Engineer: What is the target?

Analyst: A sigma-70 family RNA polymerase sigma factor from Staphylococcaceae, possibly just one domain of it. The site is mostly helical, with a hydrophobic stretch bordered by polar and charged side chains.

Engineer: The target sequence is: MKEYTPKDVIGMMRTYSDDIKMRDRLKREYEEERNASSVSAAQYGIESVMPHGNGVSNPTQKAAEQLLLQYGALERVQAKIDFIDERSKRIHKNQHIVTLALRLEGETCQYIANILEVKRTRVQNIINEMAQLMCKNDEEYRLYCAKKNINPIY

The starting design, a 64-residue minibinder, is: MDEIEEQIEEIVESIGDDEVSSIMKQSLIILARENPDFVDLLEGVTSAKELRAVYKEFVKEFLK

In silico complex, binder last:
Amino acid sequence: MKEYTPKDVIGMMRTYSDDIKMRDRLKREYEEERNASSVSAAQYGIESVMPHGNGVSNPTQKAAEQLLLQYGALERVQAKIDFIDERSKRIHKNQHIVTLALRLEGETCQYIANILEVKRTRVQNIINEMAQLMCKNDEEYRLYCAKKNINPIY
Amino acid sequence: MDEIEEQIEEIVESIGDDEVSSIMKQSLIILARENPDFVDLLEGVTSAKELRAVYKEFVKEFLK
């Protein structure tokens, strides 16, 4: 799993809703390109998409190259989503859970503050605490859970 | 697992586990436990988009 700082994670929380939309768009584009090239891929196989020819690439090679680029973009976006999805399981306080759910849906800190009837700075502090908790390594997280008398999620 | 939690799990499964985040599911369970009528609002929801809309509207109404 890629290593992120709390600052990175705060940004990833902020962009999560957009990342989901991007992931869904990239999935559709990947499937459309895969279907369009499926006959060519079946005819040549995986080994044949690495041709020995010179000069201009043929349509089958271009299709394979485009699929690789689209998959790489999808993989990068999915990695950010996966980190947030996995590490959000560490959040155990009800107020923090509602805060995170709203933030991941794209709501602003001010909107969340209004909903929870707290100041915007309280919401920012909650988000920072969640980011720090998400970034703890296994030892730090185990110690945190022991101190809070909660069972760790692995 | 109480009956409310099980009802939320079934709704999330019918929509698709990969379309509903773990934190959203936990939030739904919390709201449903505190407001059992919330589960009734989720009946008929078949997509993640509908779920998000119902969730946001309910959270606004829940806190006024």
């Amino acid at each position: 799993m890629k290593e992120y700082t709390p600052k990175d994670v705060i940004g990833m929380m902020r962009t999560y809703s957009d990342d989901i939309k991007m992931r869904d768009r990239l999935k559709r584009e990947y499937e459309e390109e895969r279907n369009a090239s499926s006959v060519s891929a079946a005819q040549y196989g995986i080994e044949s998409v690495m041709p020995h020819g010179n000069g201009v690439s043929n349509p089958t090679q271009k299709a394979a190259e485009q699929l690789l680029l689209q998959y790489g973009a999808l993989e990068r976006v999915q990695a950010k989503i996966d980190f947030i999805d996995e590490r959000s399981k560490r959040i155990h306080k009800n107020q923090h859970i509602v805060t995170l759910a709203l933030r991941l849906e794209g709501e602003t800190c001010q909107y969340i503050a209004n909903i929870l009837e707290v100041k915007r700075t309280r919401v920012q502090n909650i988000i920072n605490e969640m980011a720090q908790l998400m970034c703890k390594n296994d030892e730090e997280y185990r110690l945190y859970c022991a101190k809070k008398n909660i069972n760790p999620i692995y | 697992m109480d009956e409310i939690e099980e009802q939320i799990e079934e709704i999330v499964e019918s929509i698709g586990d990969d379309e509903v985040s773990s934190i959203m599911k936990q939030s739904l369970i919390i709201l449903a436990r505190e407001n059992p009528d919330f589960v009734d609002l989720l009946e008929g929801v078949t997509s993640a988009k509908e779920l998000r809309a119902v969730y946001k509207e309910f959270v606004k109404e829940f806190l006024k």

How do they meet?

Analyst: Through the binder's second and fourth helices. Its Ile23, Ile30 and Tyr55 cover the target's hydrophobic stretch from Ile97 to Leu102, while its Arg52 and Lys56 form salt bridges with target Glu105 and Glu107. All structures and binding effects here are computed, not measured. Each variant is compared with the template, the best design so far.

Engineer: Is S22A with S27Q predicted to be enhancing, neutral or detrimental?

Analyst: Detrimental. In the template's second helix, Ser22 rests against target Lys89, and Ser27 grazes target Ile97, Val98 and Ala101. The variant cannot be placed reliably. Glutamine may crowd that hydrophobic surface, but neither substitution is tested alone.

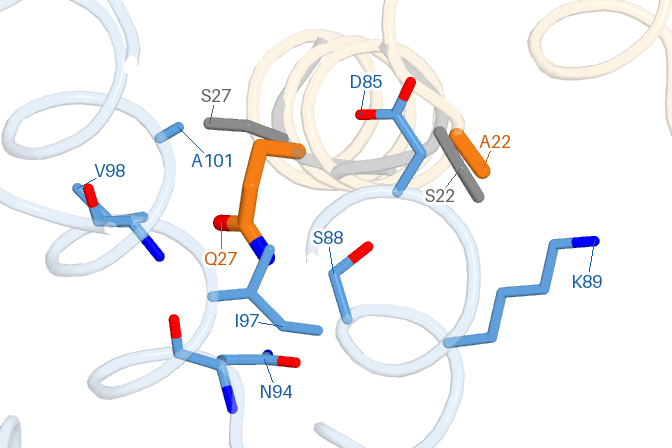
S22A and S27Q overlaid on the earlier pose near target Lys89, Ile97, Val98 and Ala101, with old side chains gray, new ones orange and target residues blue. Each close-up shows one of several predicted models, with close polar atoms joined by dashes; the text goes by what most predictions agree on, which may be fewer bonds.

Engineer: Verdict on I30L, E34D and K60Y?

Analyst: Neutral in the prediction, so the template stays. Leu30 keeps target Asn94 but loses Ile97, and Asp34 brushes Asn94 as glutamate does. In the fourth helix, Tyr60 only skims target Ile115, whereas lysine lies against both it and Tyr111. These losses seem tolerable together.

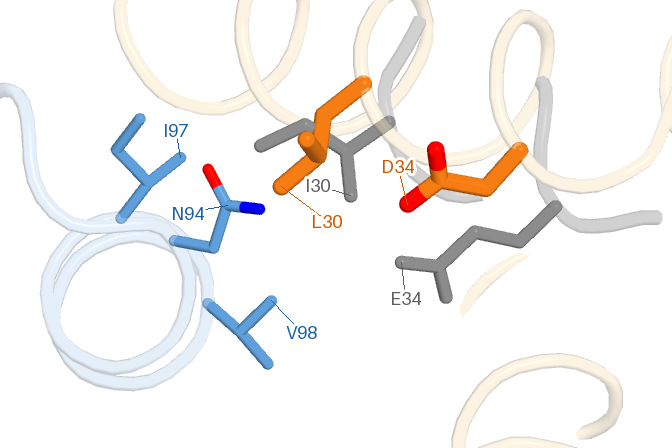
I30L and E34D beside target Asn94, Ile97 and Val98.

Engineer: I only have budget for variants that improve binding. Does Q26E qualify?

Analyst: It doesn't; predicted binding is flat. Gln26, in the second helix, lightly touches target Ile91 and Ile97. Glutamate settles against Ile97, and binder Leu63 picks up target Val98, but the new charge finds no partner.

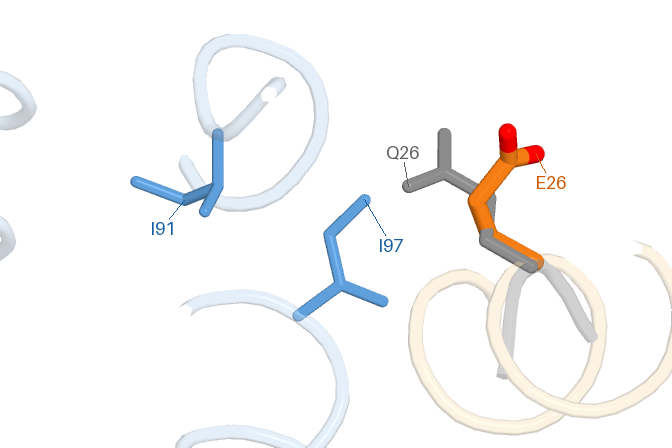
Q26E beside target Ile91 and Ile97.

Engineer: How would you classify Q26K with K64H?

Analyst: Enhancing, as modelled, and this becomes the template. Lys26 lays its chain against target Ile97 and hydrogen-bonds to the backbone of Lys89 and Ile91. Its amine can donate to backbone carbonyls, which glutamate normally cannot. At the binder's tip, His64 grazes target Ile115 and Glu117, where lysine has no lasting contact. Lys26 looks the likelier contributor, though the two are not separated.

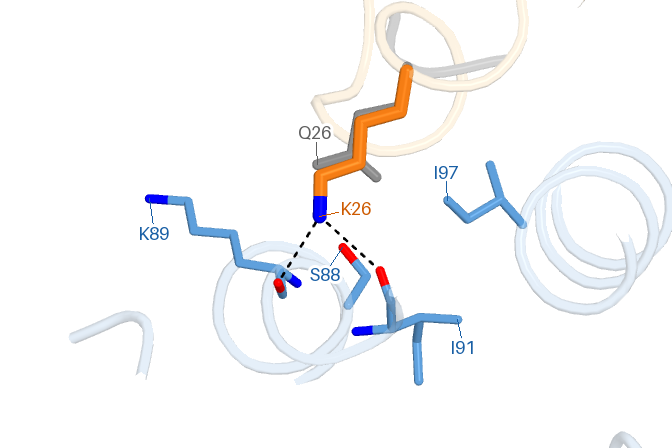
Q26K beside target Ser88, Lys89, Ile91 and Ile97.

Engineer: Your verdict on M24F, I30Y and E34D?

Analyst: Predicted to be detrimental. Phe24 meets target Glu105 just as methionine does. Tyr30 keeps target Asn94 but trades Ile97 for Val98, and Asp34 drifts off Asn94. Binder His64 closes on target Glu117, without rescuing the variant. The rings may fit poorly, but no single cause stands out.

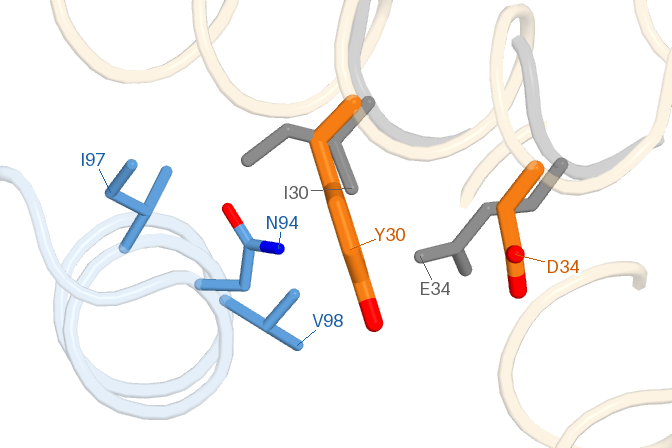
I30Y and E34D near target Asn94, Ile97 and Val98.

Engineer: Does Y55M earn a place in my budget?

Analyst: No; computed binding goes down. From the fourth helix, Tyr55 covers target Ala101 and Leu102, while methionine contacts Val98 instead. Binder Lys26 also loses its bond to the target's Lys89 backbone. I infer that the broad tyrosine side chain helps seat both helices.

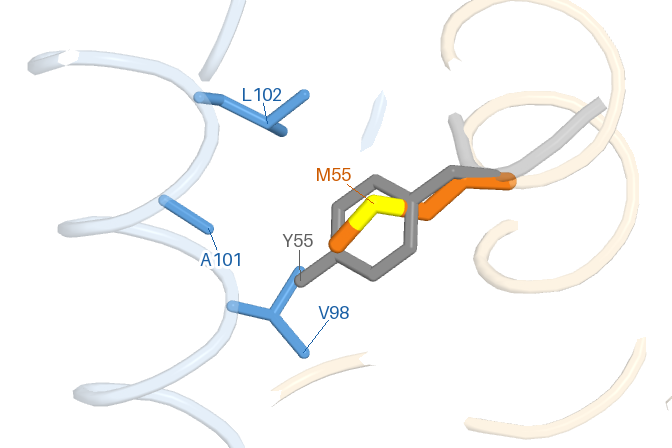
Y55M near target Val98, Ala101 and Leu102, with the old binder overlaid on the new pose.

Engineer: Y55F with K56Y: enhancing, neutral or detrimental?

Analyst: Detrimental, by prediction. Phe55 retains target Ala101 but loses Leu102. Tyr56 takes over Leu102, giving up lysine's contact with target Glu105 and its salt bridge to Glu107. Either change could be responsible.

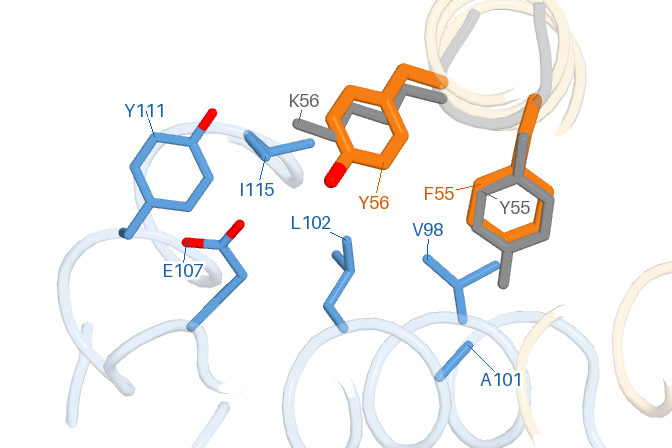
Y55F and K56Y near target Ala101, Leu102 and Glu107, with the old binder overlaid on the new pose.

Engineer: Verdict on M24N with I30H?

Analyst: Strongly detrimental in the model. Met24 lies against target Glu105, and Ile30 against Asn94 and Ile97. With both made polar, no dependable complex emerges. Lost hydrophobic packing is plausible, but there are no new contacts to check.

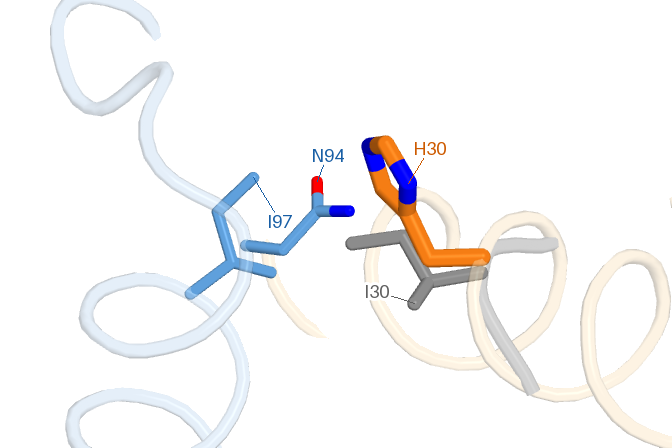
I30H overlaid on the earlier pose beside target Asn94 and Ile97.

Engineer: Do I23Y, Y55M and K56N together qualify?

Analyst: They don't; expected binding falls sharply, and the binder's placement is uncertain. Ile23 normally nestles among target Ile97, Leu100 and Ala101, where tyrosine may be too large. The variant also removes the Tyr55 ring and the charge that pairs with target Glu107.

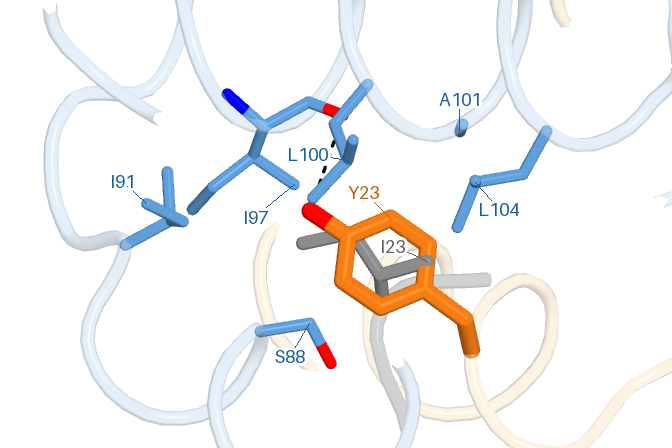
I23Y near target Ser88, Ile97, Leu100, Ala101 and Leu104.

Engineer: Classify K26W, S27E and K60V.

Analyst: Predicted to be strongly detrimental, with no trustworthy pose. Tryptophan removes the amine that bonds to the target backbone, and Glu27 would bring charge close to hydrophobic target Ile97, Val98 and Ala101. Lys60 only brushes target Tyr111 and Ile115 in this template, so I suspect the other two more.

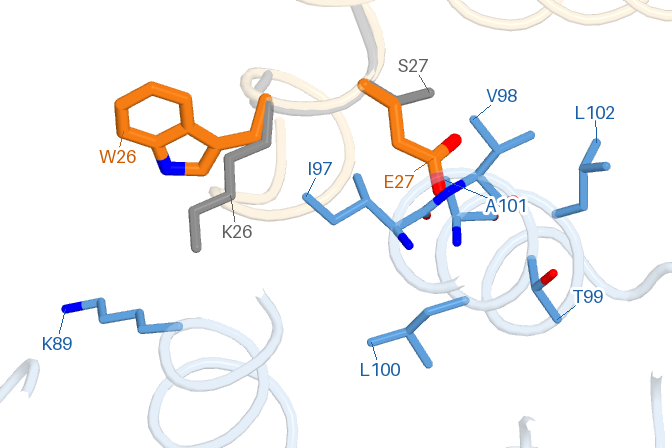
K26W and S27E overlaid on the earlier pose near target Lys89, Ile97, Val98 and Ala101.

Engineer: And the verdict on S22P?

Analyst: Strongly beneficial in the prediction, making it the new template. Ser22 by now only grazes target Lys89, whereas proline sits against Asp85. Binder Ser21 gains target Tyr16, Ile23 gains Ser88, and His64 gains Glu117. Proline's rigid ring may hold this part of the second helix in a shape that fits the site.

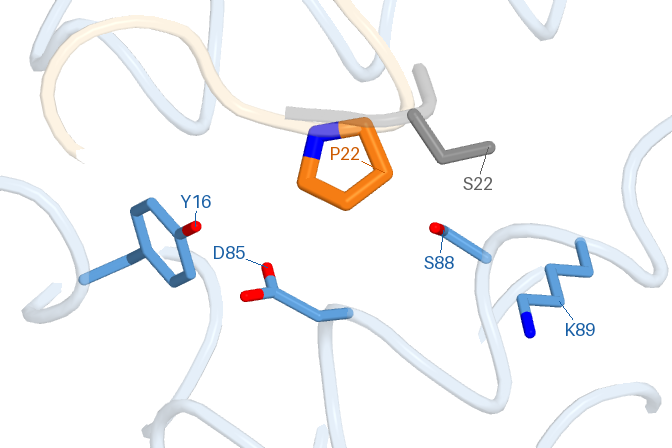
S22P near target Tyr16, Asp85, Ser88 and Lys89.

Engineer: Is K26R with I30V and K56Y worth my budget?

Analyst: No; modelled binding is about unchanged. Arg26 still bonds to the target backbone, at Ser88 and Ile91, and Val30 keeps target Asn94 and Ile97. Tyr56 swaps the Glu107 salt bridge for a hydrogen bond and adds target Leu102 and Tyr111, while binder Tyr55 loses Ala101. It looks like an even trade.

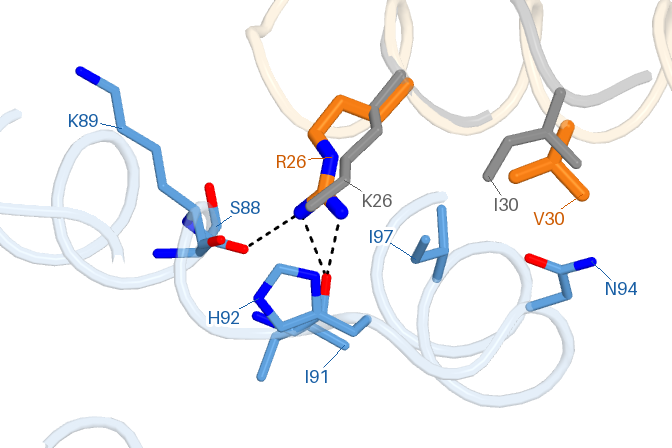
K26R and I30V near target Ser88, Ile91, Asn94 and Ile97.

Engineer: Which class does I23Q fall into?

Analyst: Detrimental, as computed. Glutamine hydrogen-bonds to target Asp85 and Ser88 and keeps Leu100 and Leu104, but gives up isoleucine's Ile97 and Ala101. Binder Ser21 loses target Tyr16, and Tyr55 loses Ala101, although His64 gains a bond to the Ile115 backbone. In this setting, the new bonds apparently don't repay the lost packing.

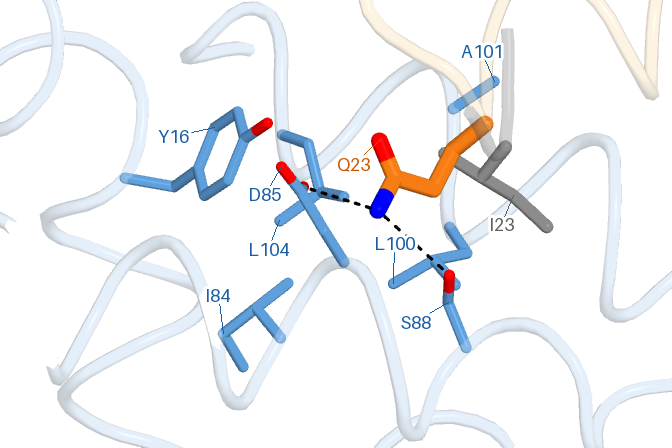
I23Q among target Asp85, Ser88, Leu100, Ala101 and Leu104.

Engineer: Verdict on K26N with K56Y?

Analyst: Detrimental in the model. Asn26 holds no stable contact, probably being too short to reach the target backbone. The second helix's contacts shift, losing Ser21 with target Tyr16, Ile23 with Ile97 and Ile30 with Asn94, while gaining target Asp85 and Val98. Tyr56 makes the same contacts as in the neutral Arg26 variant, which points toward position 26.

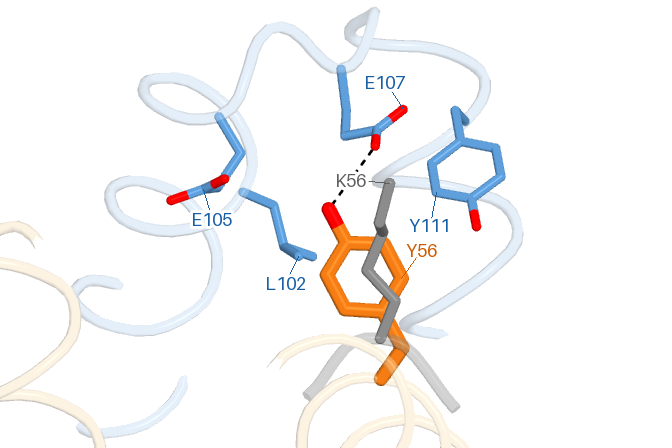
K56Y near target Leu102, Glu107 and Tyr111.

Engineer: Would M24L, I30A and K56M qualify?

Analyst: No; predicted binding drops. Leu24 only skims target Ala101 and Glu105, and Ala30 loses Ile97 and scarcely reaches Asn94. Met56 spreads over target Leu102, Glu107 and Tyr111 but cannot form a salt bridge, and binder Tyr55 loses Leu102. The cost may be shared.

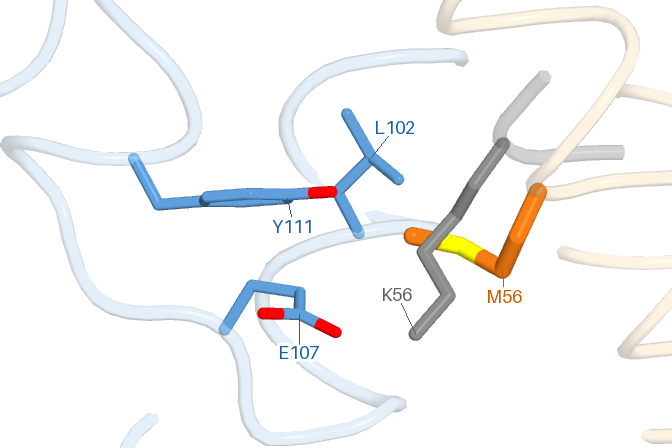
K56M near target Leu102, Glu107 and Tyr111.

Engineer: Classify I23Q with I30V and L63M.

Analyst: Enhancing in the prediction, so it becomes the template. Gln23 now hydrogen-bonds to target Tyr16 as well as Asp85 and Ser88, though it leaves Ile97, Leu100 and Ala101. Val30 keeps only target Asn94. In the binder's tail, Met63 settles on target Val98, which leucine merely brushes. Binder Lys26 adds a bond to the Ser88 backbone, while Ser21 loses Tyr16 and Tyr55 loses Ala101. Since I23Q alone is unfavorable, the gain depends on one or both companion substitutions.

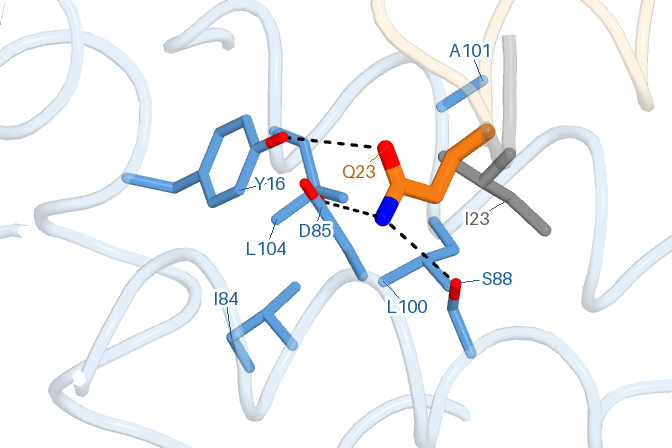
I23Q among target Tyr16, Asp85, Ser88 and Leu104.

Engineer: Which design is best overall?

Analyst: That one, carrying S22P, I23Q, Q26K, I30V, L63M and K64H. It has a confidently modelled interface and is predicted to bind far better than the start. Its sequence is: MDEIEEQIEEIVESIGDDEVSPQMKKSLIVLARENPDFVDLLEGVTSAKELRAVYKEFVKEFMH

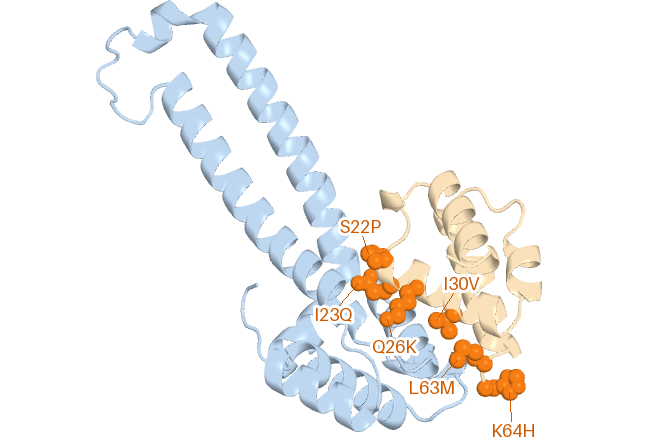
The final complex, with the target pale blue, the binder pale orange and side chains that differ from the start as orange spheres.

Engineer: So what does this target want from a binder?

Analyst: On the second helix, the predictions favor proline at 22 against target Asp85, and a long, positive hydrogen-bond donor at 26 reaching the target backbone from Ser88 to Ile91. Position 23 suits isoleucine, or glutamine when accompanied by Val30 and Met63. Position 30 takes a medium aliphatic side chain beside target Asn94, and methionine remains the choice at 24.

On the fourth helix, they favor Tyr55 against target Leu102, with Arg52 and Lys56 paired to target Glu105 and Glu107, though Arg52 is never varied. Binder Val59 and Met63 cover target Val98.

They argue against replacing Tyr55. With less certainty, because these substitutions come in groups, they also disfavor tyrosine at 23, asparagine or tryptophan at 26, larger polar side chains at 27, and rings or alanine at 30.